# Tuning a minibinder against an ArnR1-like protein

The target is the ArnR1-like winged helix-turn-helix domain-containing protein from Methanocella arvoryzae.

Target sequence: MKNLDKAIAGKLRAYGDIIYHSMIRSQARRKILLDLKRNGPGNTTDLSTRTGYHYSNTRGALVGNGEKYDSELSLVTTGLANADPGTKEIIYSLTPTGEEVANIVEQIWDN

Starting binder sequence: MSVRERLRRALERQDRRLDRLERNPEAFEDDERDFLRDAFRYLRALLDNVDRMSADEARDLFRQAMKVLDEFDRVADEVEERLRRRRR

In silico complex, binder last:
Amino acid sequence: MKNLDKAIAGKLRAYGDIIYHSMIRSQARRKILLDLKRNGPGNTTDLSTRTGYHYSNTRGALVGNGEKYDSELSLVTTGLANADPGTKEIIYSLTPTGEEVANIVEQIWDN
Amino acid sequence: MSVRERLRRALERQDRRLDRLERNPEAFEDDERDFLRDAFRYLRALLDNVDRMSADEARDLFRQAMKVLDEFDRVADEVEERLRRRRR
């Protein structure tokens, strides 16, 4: 196993519950989270286009969809992303916690 | 045997198990292969970094590790049963 960055290794415990409940169980949530880190804020359509996930799965990762994407594990509900109301569409962006979790996710799964 | 050593041995066993399953990729469905790989990477990261943690932090992470290992085993069992059925 590759060694984690020392700055991130100390944070594994602090974010362990989020990583266990939300990140391990869904590649879509991880990939949408990483897209927000790498390419910045966007609405659901932007994120769907940038990641290649279908709109429904993208929305499921962001806020849940009443089917396979539990809203309690979503990026917004777990505090990893902000949902800013715009004039026409909601714009999602990373919270400070979301930035740190994205760094951990990137080093564990996308390095 | 310590909890850390039990986890290390479990990961060694599951590593060999995953290697065997990946030589028979037709047995995987949906996202099973990706899940098994992703779960293993998480468990390995925990084990490799446990020495940087307090005793309380390590205990909490071992609880999480055991849950992830249980899920790994459940998915791997399903893949192995499917492989066994196909070879009949």

All structures and binding effects described here are computed predictions, not measurements.

## Candidate 1: L47->H and D56->E

Binder L47 sits in helix 2 and D56 in helix 3. The starting design has no reliable pose from which to read their contacts. This variant's engagement with the target is predicted to intensify, and it becomes the parent, the best design so far and the basis for further substitutions.

Neither H47 nor E56 touches the target consistently, so their contacts do not explain the gain.

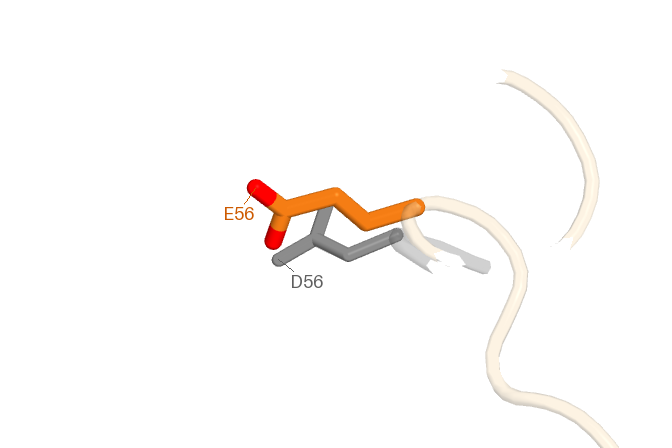
D56->E, with the old binder overlaid on the new pose, the old side chain gray and the new orange; target residues, otherwise blue, are too distant to appear. These views use one predicted model apiece and draw its polar contacts as dashes; only those that persist from model to model count as bonds in the text.

## Candidate 2: R52->Q

R52, in binder helix 2, hydrogen-bonds to the backbone of target L4. In the model, R52->Q neither helps nor hurts binding, and the parent stays.

Q52 only grazes target L4 and K6, which suggests that the hydrogen bond is dispensable in this design.

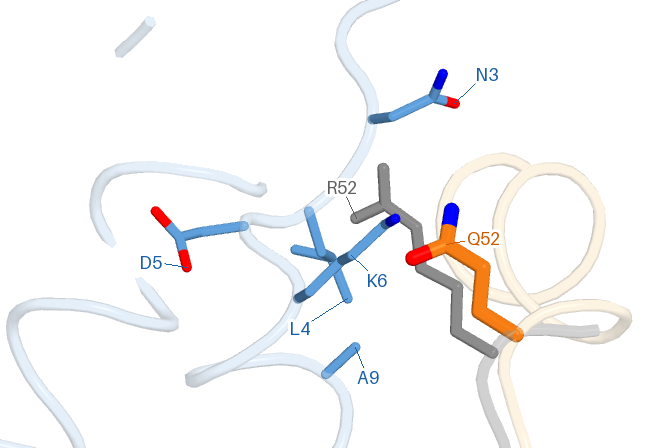
R52->Q beside target N3, L4, D5, K6 and A9.

## Candidate 3: K67->V and E71->Y

In binder helix 3, K67 forms a salt bridge with target D17 and rests against target Y20, while E71 brushes target Y20 and R25. This variant's predicted binding is far weaker than the parent's, and it is dropped.

No reliable pose emerges. Losing the lysine's charge or placing a β-branched valine in a helix may contribute, but the two substitutions cannot be judged separately.

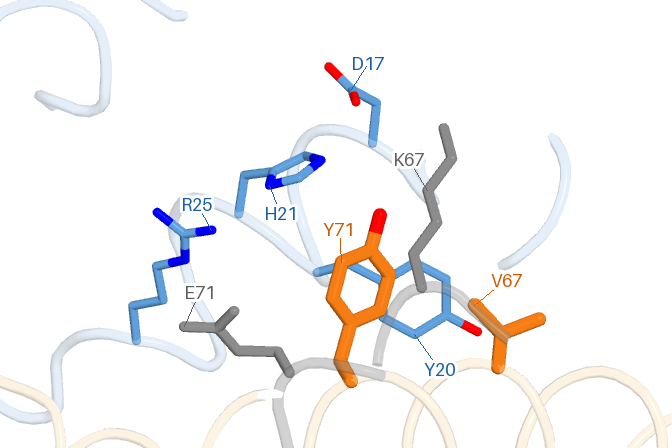
K67->V and E71->Y with target D17, Y20, H21 and R25.

## Candidate 4: L46->E and L61->A

Binder L46 in helix 2 and L61 in helix 3 both lie against target L12, and L61 also meets target R13. With L46->E and L61->A, the binder is expected to grip the target far worse, so the parent stays.

The variant cannot be placed with confidence. One leucine becomes charged and the other shrinks, which together probably dismantle a hydrophobic patch.

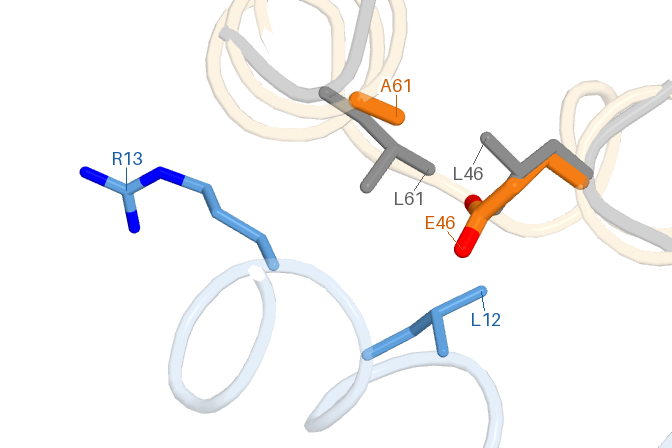
L46->E and L61->A near target L12 and R13, with the variant overlaid on the parent's pose.

## Candidate 5: D38->G

D38, in binder helix 2, contacts target R30 and W109, forming a salt bridge with the former and a hydrogen bond from its own backbone to the latter. What D38->G does to predicted binding is strengthen it, and this variant becomes the parent.

G38 keeps only the backbone hydrogen bond. Elsewhere, binder E57 gains contact with target A9, and binder R44 leaves target M1. Removing the side chain may ease the fit or avoid the cost of partly burying a charge, outweighing the salt bridge.

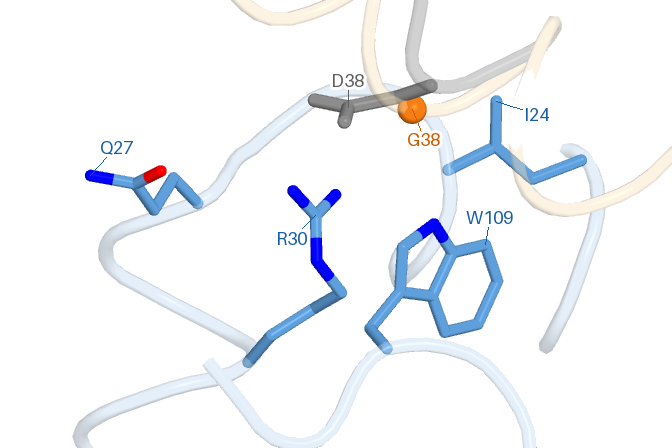
D38->G with target I24, Q27, R30 and W109.

## Candidate 6: V68->I

V68, in binder helix 3, leans on target Y20. The complex bearing V68->I is predicted to be tighter than the parent's, and the substitution is carried forward.

Binder I68 reaches both Y20 and I24 of the target, so its extra carbon plausibly fills hydrophobic space. Binder Y42 also picks up target I108 and binder R52 meets target N3, although binder R41 loses its hydrogen bond to the backbone of target W109.

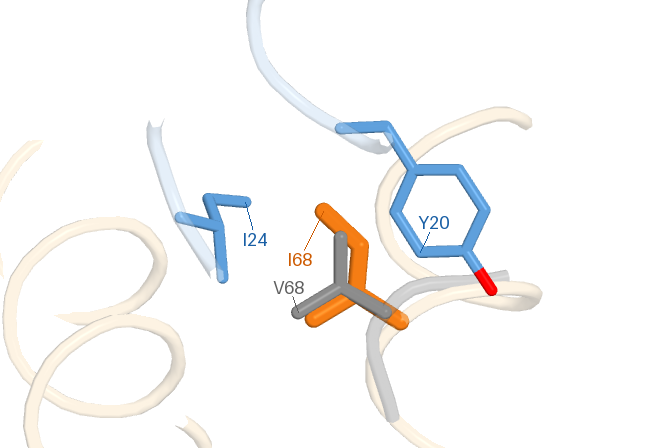
V68->I beside target Y20 and I24.

## Candidate 7: D34->A and L61->M

Binder D34 in helix 2 skims target I24, R25 and Q27, while L61 in helix 3 nestles against target A9, L12 and R13. The variant's engagement is predicted to fade sharply, and the parent stays.

A34 grazes target Q27 and R30, and M61 keeps target L12 and R13 but loses A9. Binder D48, R52 and M53 lose packing against target M1, N3 and A9, respectively, while binder D31 gains a salt bridge with target K68. A looser hold on the target's N-terminal stretch may be the cause, though either substitution could be responsible.

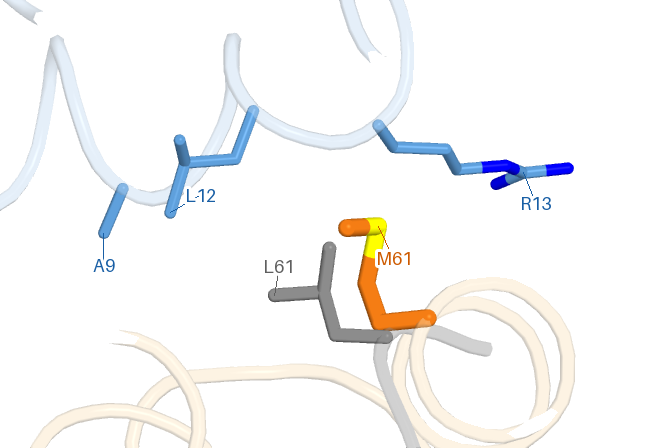
L61->M with target A9, L12 and R13.

## Candidate 8: E56->D

In the current parent, E56 of helix 3 forms a salt bridge with target R13. Restoring the original aspartate neither helps nor hurts computed binding, so E56 is retained.

The shorter D56 has no stable target contact, and binder D31 again pairs with target K68. The bridge from position 56 seems to add little. This hints that L47->H mattered more in candidate 1, although the surrounding sequence has since changed.

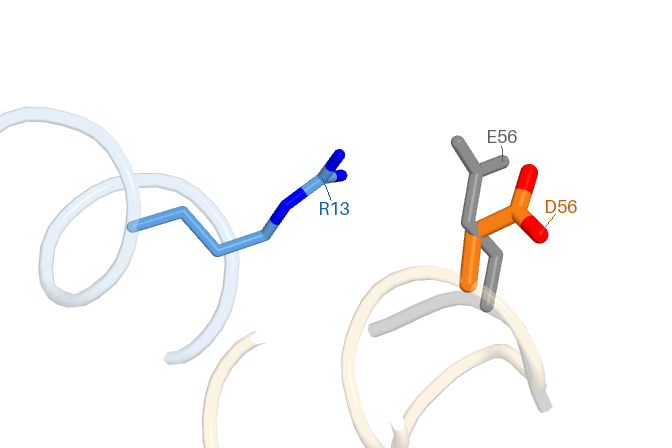
E56->D near target R13.

## Candidate 9: F35->W and R52->M

In binder helix 2, F35 lies against target I24 and R25, while R52 touches target N3 and hydrogen-bonds to the backbone of target L4. Modelled binding for this variant is far weaker than the parent's, and neither substitution is kept.

W35 retains the same partners, and M52 shifts to target K6. Binder D48 loses target M1, and binder E57 and L61 both lose target A9. Since glutamine is tolerated at position 52, the lost hydrogen bond alone is an unlikely explanation; the bulkier tryptophan or the nonpolar methionine may displace the binder.

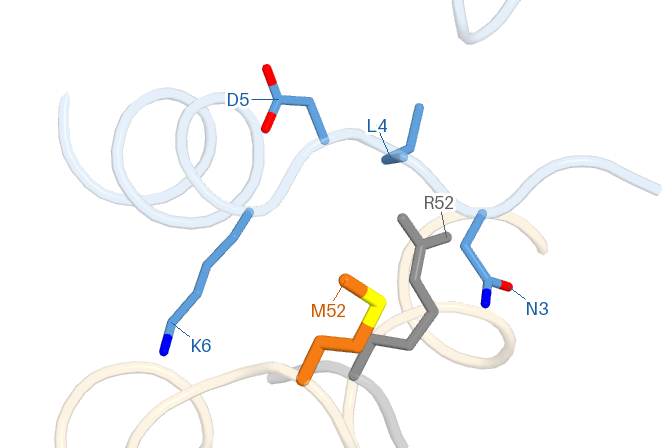
R52->M beside target N3, L4, D5 and K6.

## Candidate 10: Q64->N

Q64, in binder helix 3, makes only glancing contact with target L12, R13 and G16. With Q64->N, the binder is predicted to grip far worse, so the parent stays.

N64 has no consistent partner. Binder D48 and L61 lose target M1 and A9, respectively, and binder R52 loses its hydrogen bond to target L4. Asparagine is shorter and less suited to helices than glutamine, which may explain why the effect spreads beyond such a light contact.

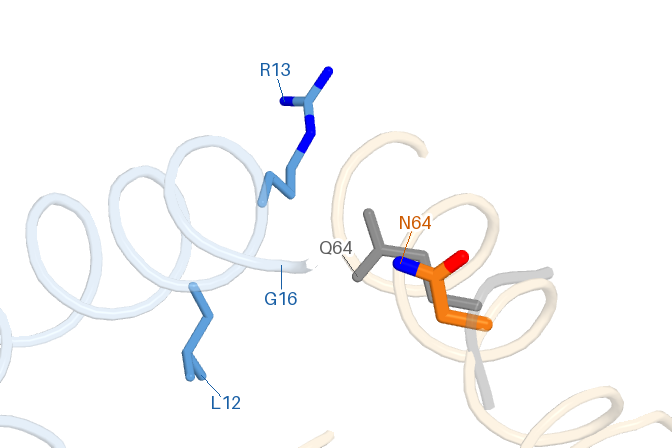
Q64->N with target L12, R13 and G16.

## Candidate 11: D60->N

D60, in binder helix 3, sits against target R13 and forms a salt bridge with it. The predicted effect of D60->N is to weaken binding greatly, and it is discarded.

N60 makes no lasting contact. Binder E56 also loses its bridge to target R13, and binder E57 and L61 leave target A9, while binder D31 pairs with target K68. Asparagine is nearly the same size as aspartate, so the negative charge is probably what matters.

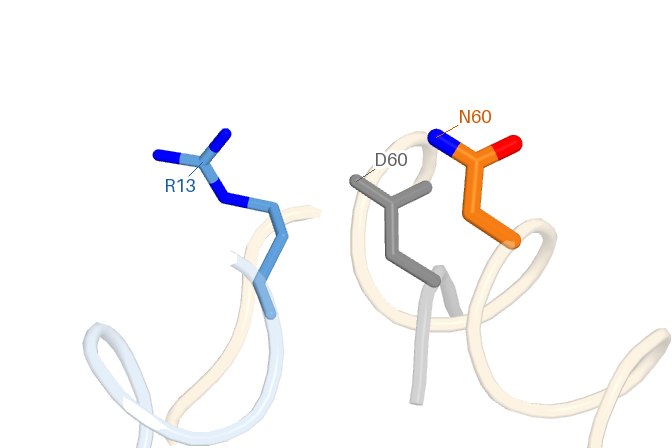
D60->N beside target R13.

## Candidate 12: Y42->V

Y42, in binder helix 2, sits among target I19, I24, I108 and W109. The complex bearing Y42->V is expected to be far looser, and the parent stays.

The model finds no dependable pose. Valine is hydrophobic, but presumably too small to span the patch that the aromatic ring covers.

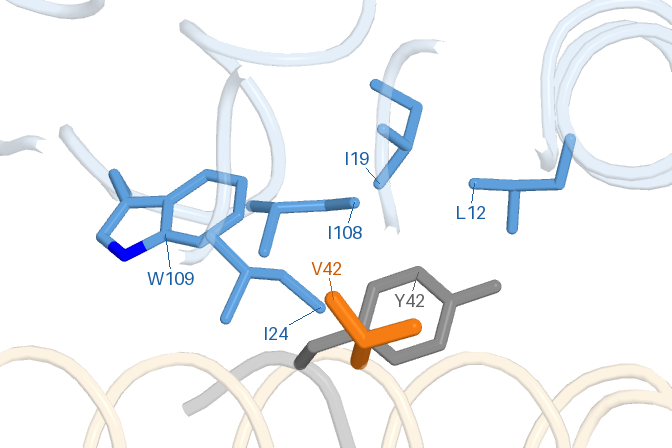
Y42->V with target L12, I19, I24, I108 and W109.

## Candidate 13: D30->G and L36->V

Binder D30 lies in a loop and L36 in helix 2, and neither touches the target consistently. This variant's engagement is predicted to intensify, and it becomes the parent.

Binder G30 just brushes target K68, and V36 has no steady partner. New hydrogen bonds link binder D34 to the backbone of target Q27 and binder E71 to target Y20. The benefit appears indirect, perhaps from a more flexible loop or altered helix packing, and cannot be assigned to either substitution.

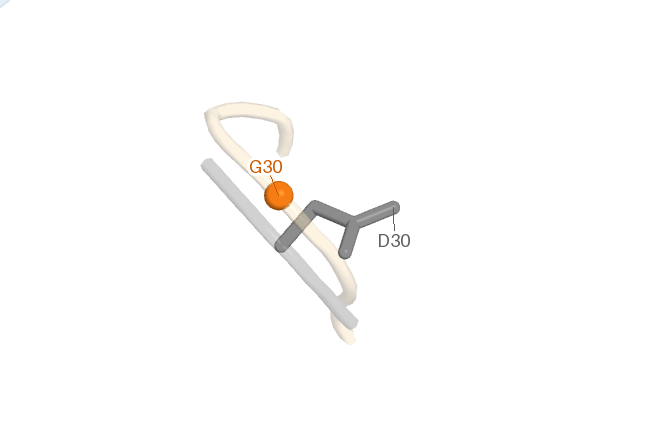
D30->G, with no target residue near enough to be shown.

## Candidate 14: R41->Q

R41, in binder helix 2, contacts target M1 and W109 and hydrogen-bonds to target N111. When binding is modelled, R41->Q neither helps nor hurts, so R41 stays.

Q41 retains only target W109, while binder Q64 settles against target G16. The arginine's additional contacts may be worth little, or the new contact may offset their loss.

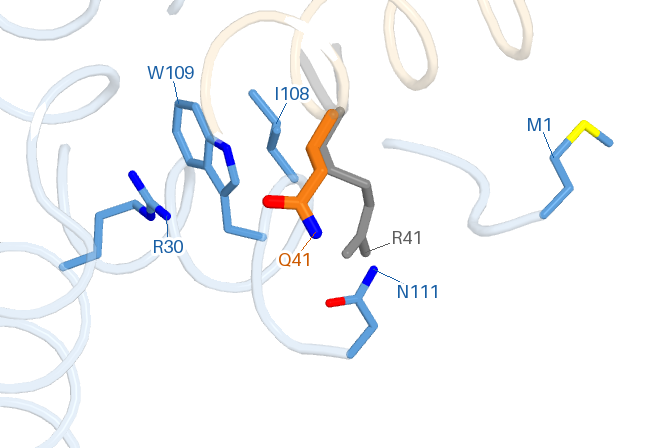
R41->Q with target M1, R30, I108, W109 and N111.

## Candidate 15: G38->D and D60->A

The backbone of binder G38 in helix 2 hydrogen-bonds to target W109, and D60 in helix 3 pairs with target R13. Predicted binding here is far weaker than the parent's, and both substitutions are dropped.

D38 regains its salt bridge with target R30, but A60 loses target R13, and both hydrogen bonds gained in candidate 13 disappear. Each change probably costs something, since candidate 5 favors glycine at 38 and candidate 11 favors keeping the charge at 60.

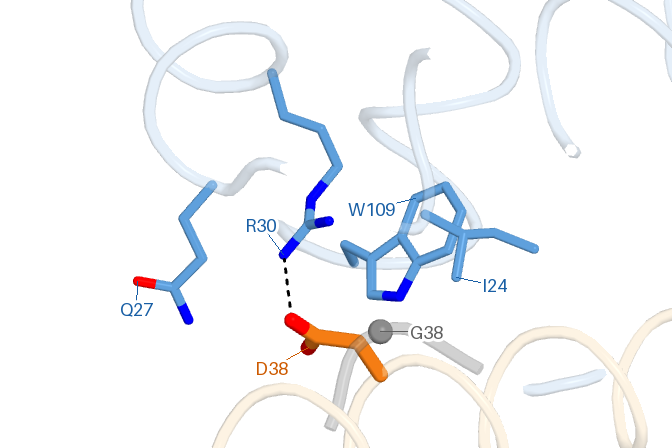
G38->D with target I24, Q27, R30 and W109.

## Candidate 16: K67->E

In this parent, K67 of helix 3 rests on target Y20. With K67->E, the binder is expected to grip the target worse, so lysine stays.

E67 only grazes that ring, and the hydrogen bonds gained in candidate 13 are again lost, although binder Q64 meets target G16. Glutamate offers less aliphatic surface than lysine and may be repelled by target D17, the lysine's partner in an earlier parent.

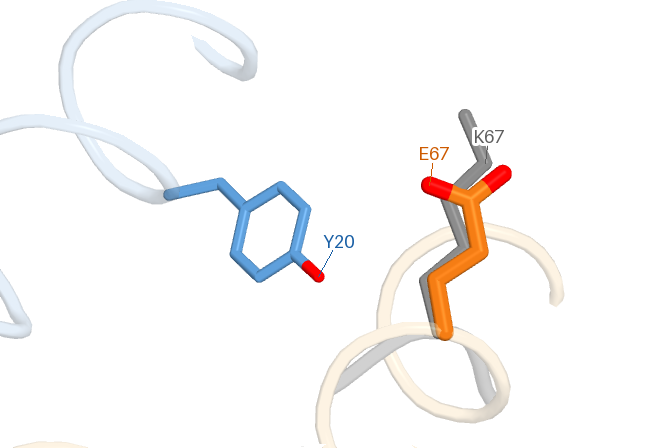
K67->E beside target Y20.

## Candidate 17: D31->Q and I68->M

Binder D31, in a loop, lightly touches target R25, while binder I68 in helix 3 lies against target Y20 and I24. What this pair does to computed binding is weaken it greatly, and the parent stays.

Q31 gains contact with target K68 and Y69, and binder M68 keeps both of the isoleucine's partners, so the contacts do not explain the loss. Flexible methionine might fit less snugly, but neither substitution is tested alone.

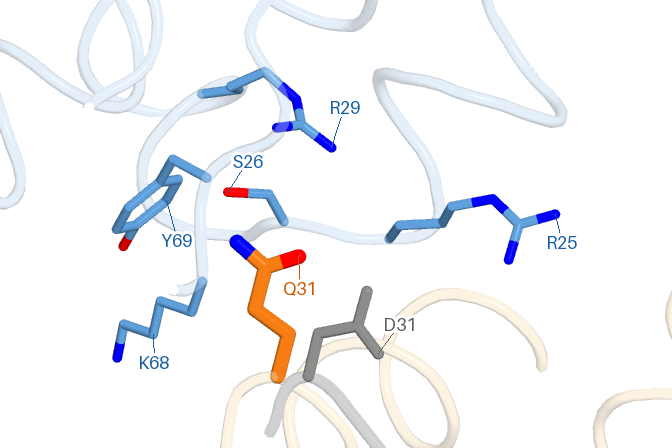
D31->Q with target R25, S26, R29, K68 and Y69.

## Candidate 18: Y42->S and L61->Y

Binder Y42 in helix 2 covers target I19, I24, I108 and W109, and L61 in helix 3 meets target A9, L12 and R13. The complex bearing both substitutions is predicted to be far looser than the parent's, and neither is kept.

No trustworthy pose remains. Serine probably leaves one hydrophobic site unfilled while tyrosine may crowd the other, though their separate effects are unknown.

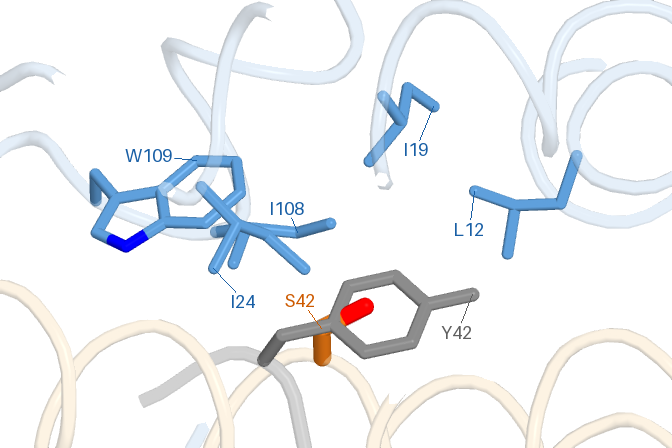
Y42->S with target L12, I19, I24, I108 and W109.

## The resulting design

The best design is candidate 13, which carries D30->G, L36->V, D38->G, L47->H, D56->E and V68->I. It has a confidently modelled interface and is predicted to bind far better than the starting design.

Final binder sequence: MSVRERLRRALERQDRRLDRLERNPEAFEGDERDFVRGAFRYLRALHDNVDRMSAEEARDLFRQAMKILDEFDRVADEVEERLRRRRR

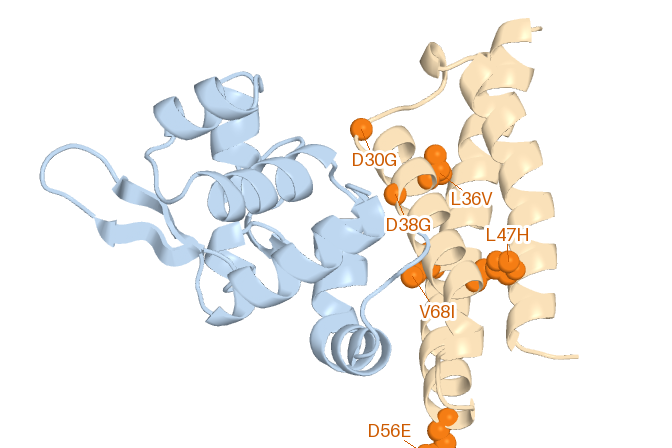
The whole final complex, with the target pale blue, the binder pale orange and side chains that differ from the start as orange spheres.

## What this target wants from a binder

The predictions favor an interface carried by binder helices 2 and 3. On helix 2, they favor a large aromatic residue, Y42, against target I19, I24, I108 and W109, with binder F35 covering target I24 and R25 nearby. At binder position 38, glycine is preferred to aspartate even at the cost of a salt bridge.

On helix 3, they favor a negative charge at 60 facing target R13, glutamine over asparagine at 64, and isoleucine over valine at 68 against target Y20 and I24. Lysine is preferred to glutamate at 67. Leucine appears to suit position 61, against target A9, L12 and R13, although it is only ever replaced alongside another residue.

Binder positions 41 and 52 tolerate glutamine, and 56 tolerates aspartate. Positions with no steady contact are also worth exploring, as they can improve predicted binding. The changes to avoid are shrinking binder Y42 or Q64, neutralizing D60 and reversing the charge of K67. Losing contact with target A9 repeatedly accompanies weaker predicted binding, and a new salt bridge from binder D31 to target K68 never comes with an improvement.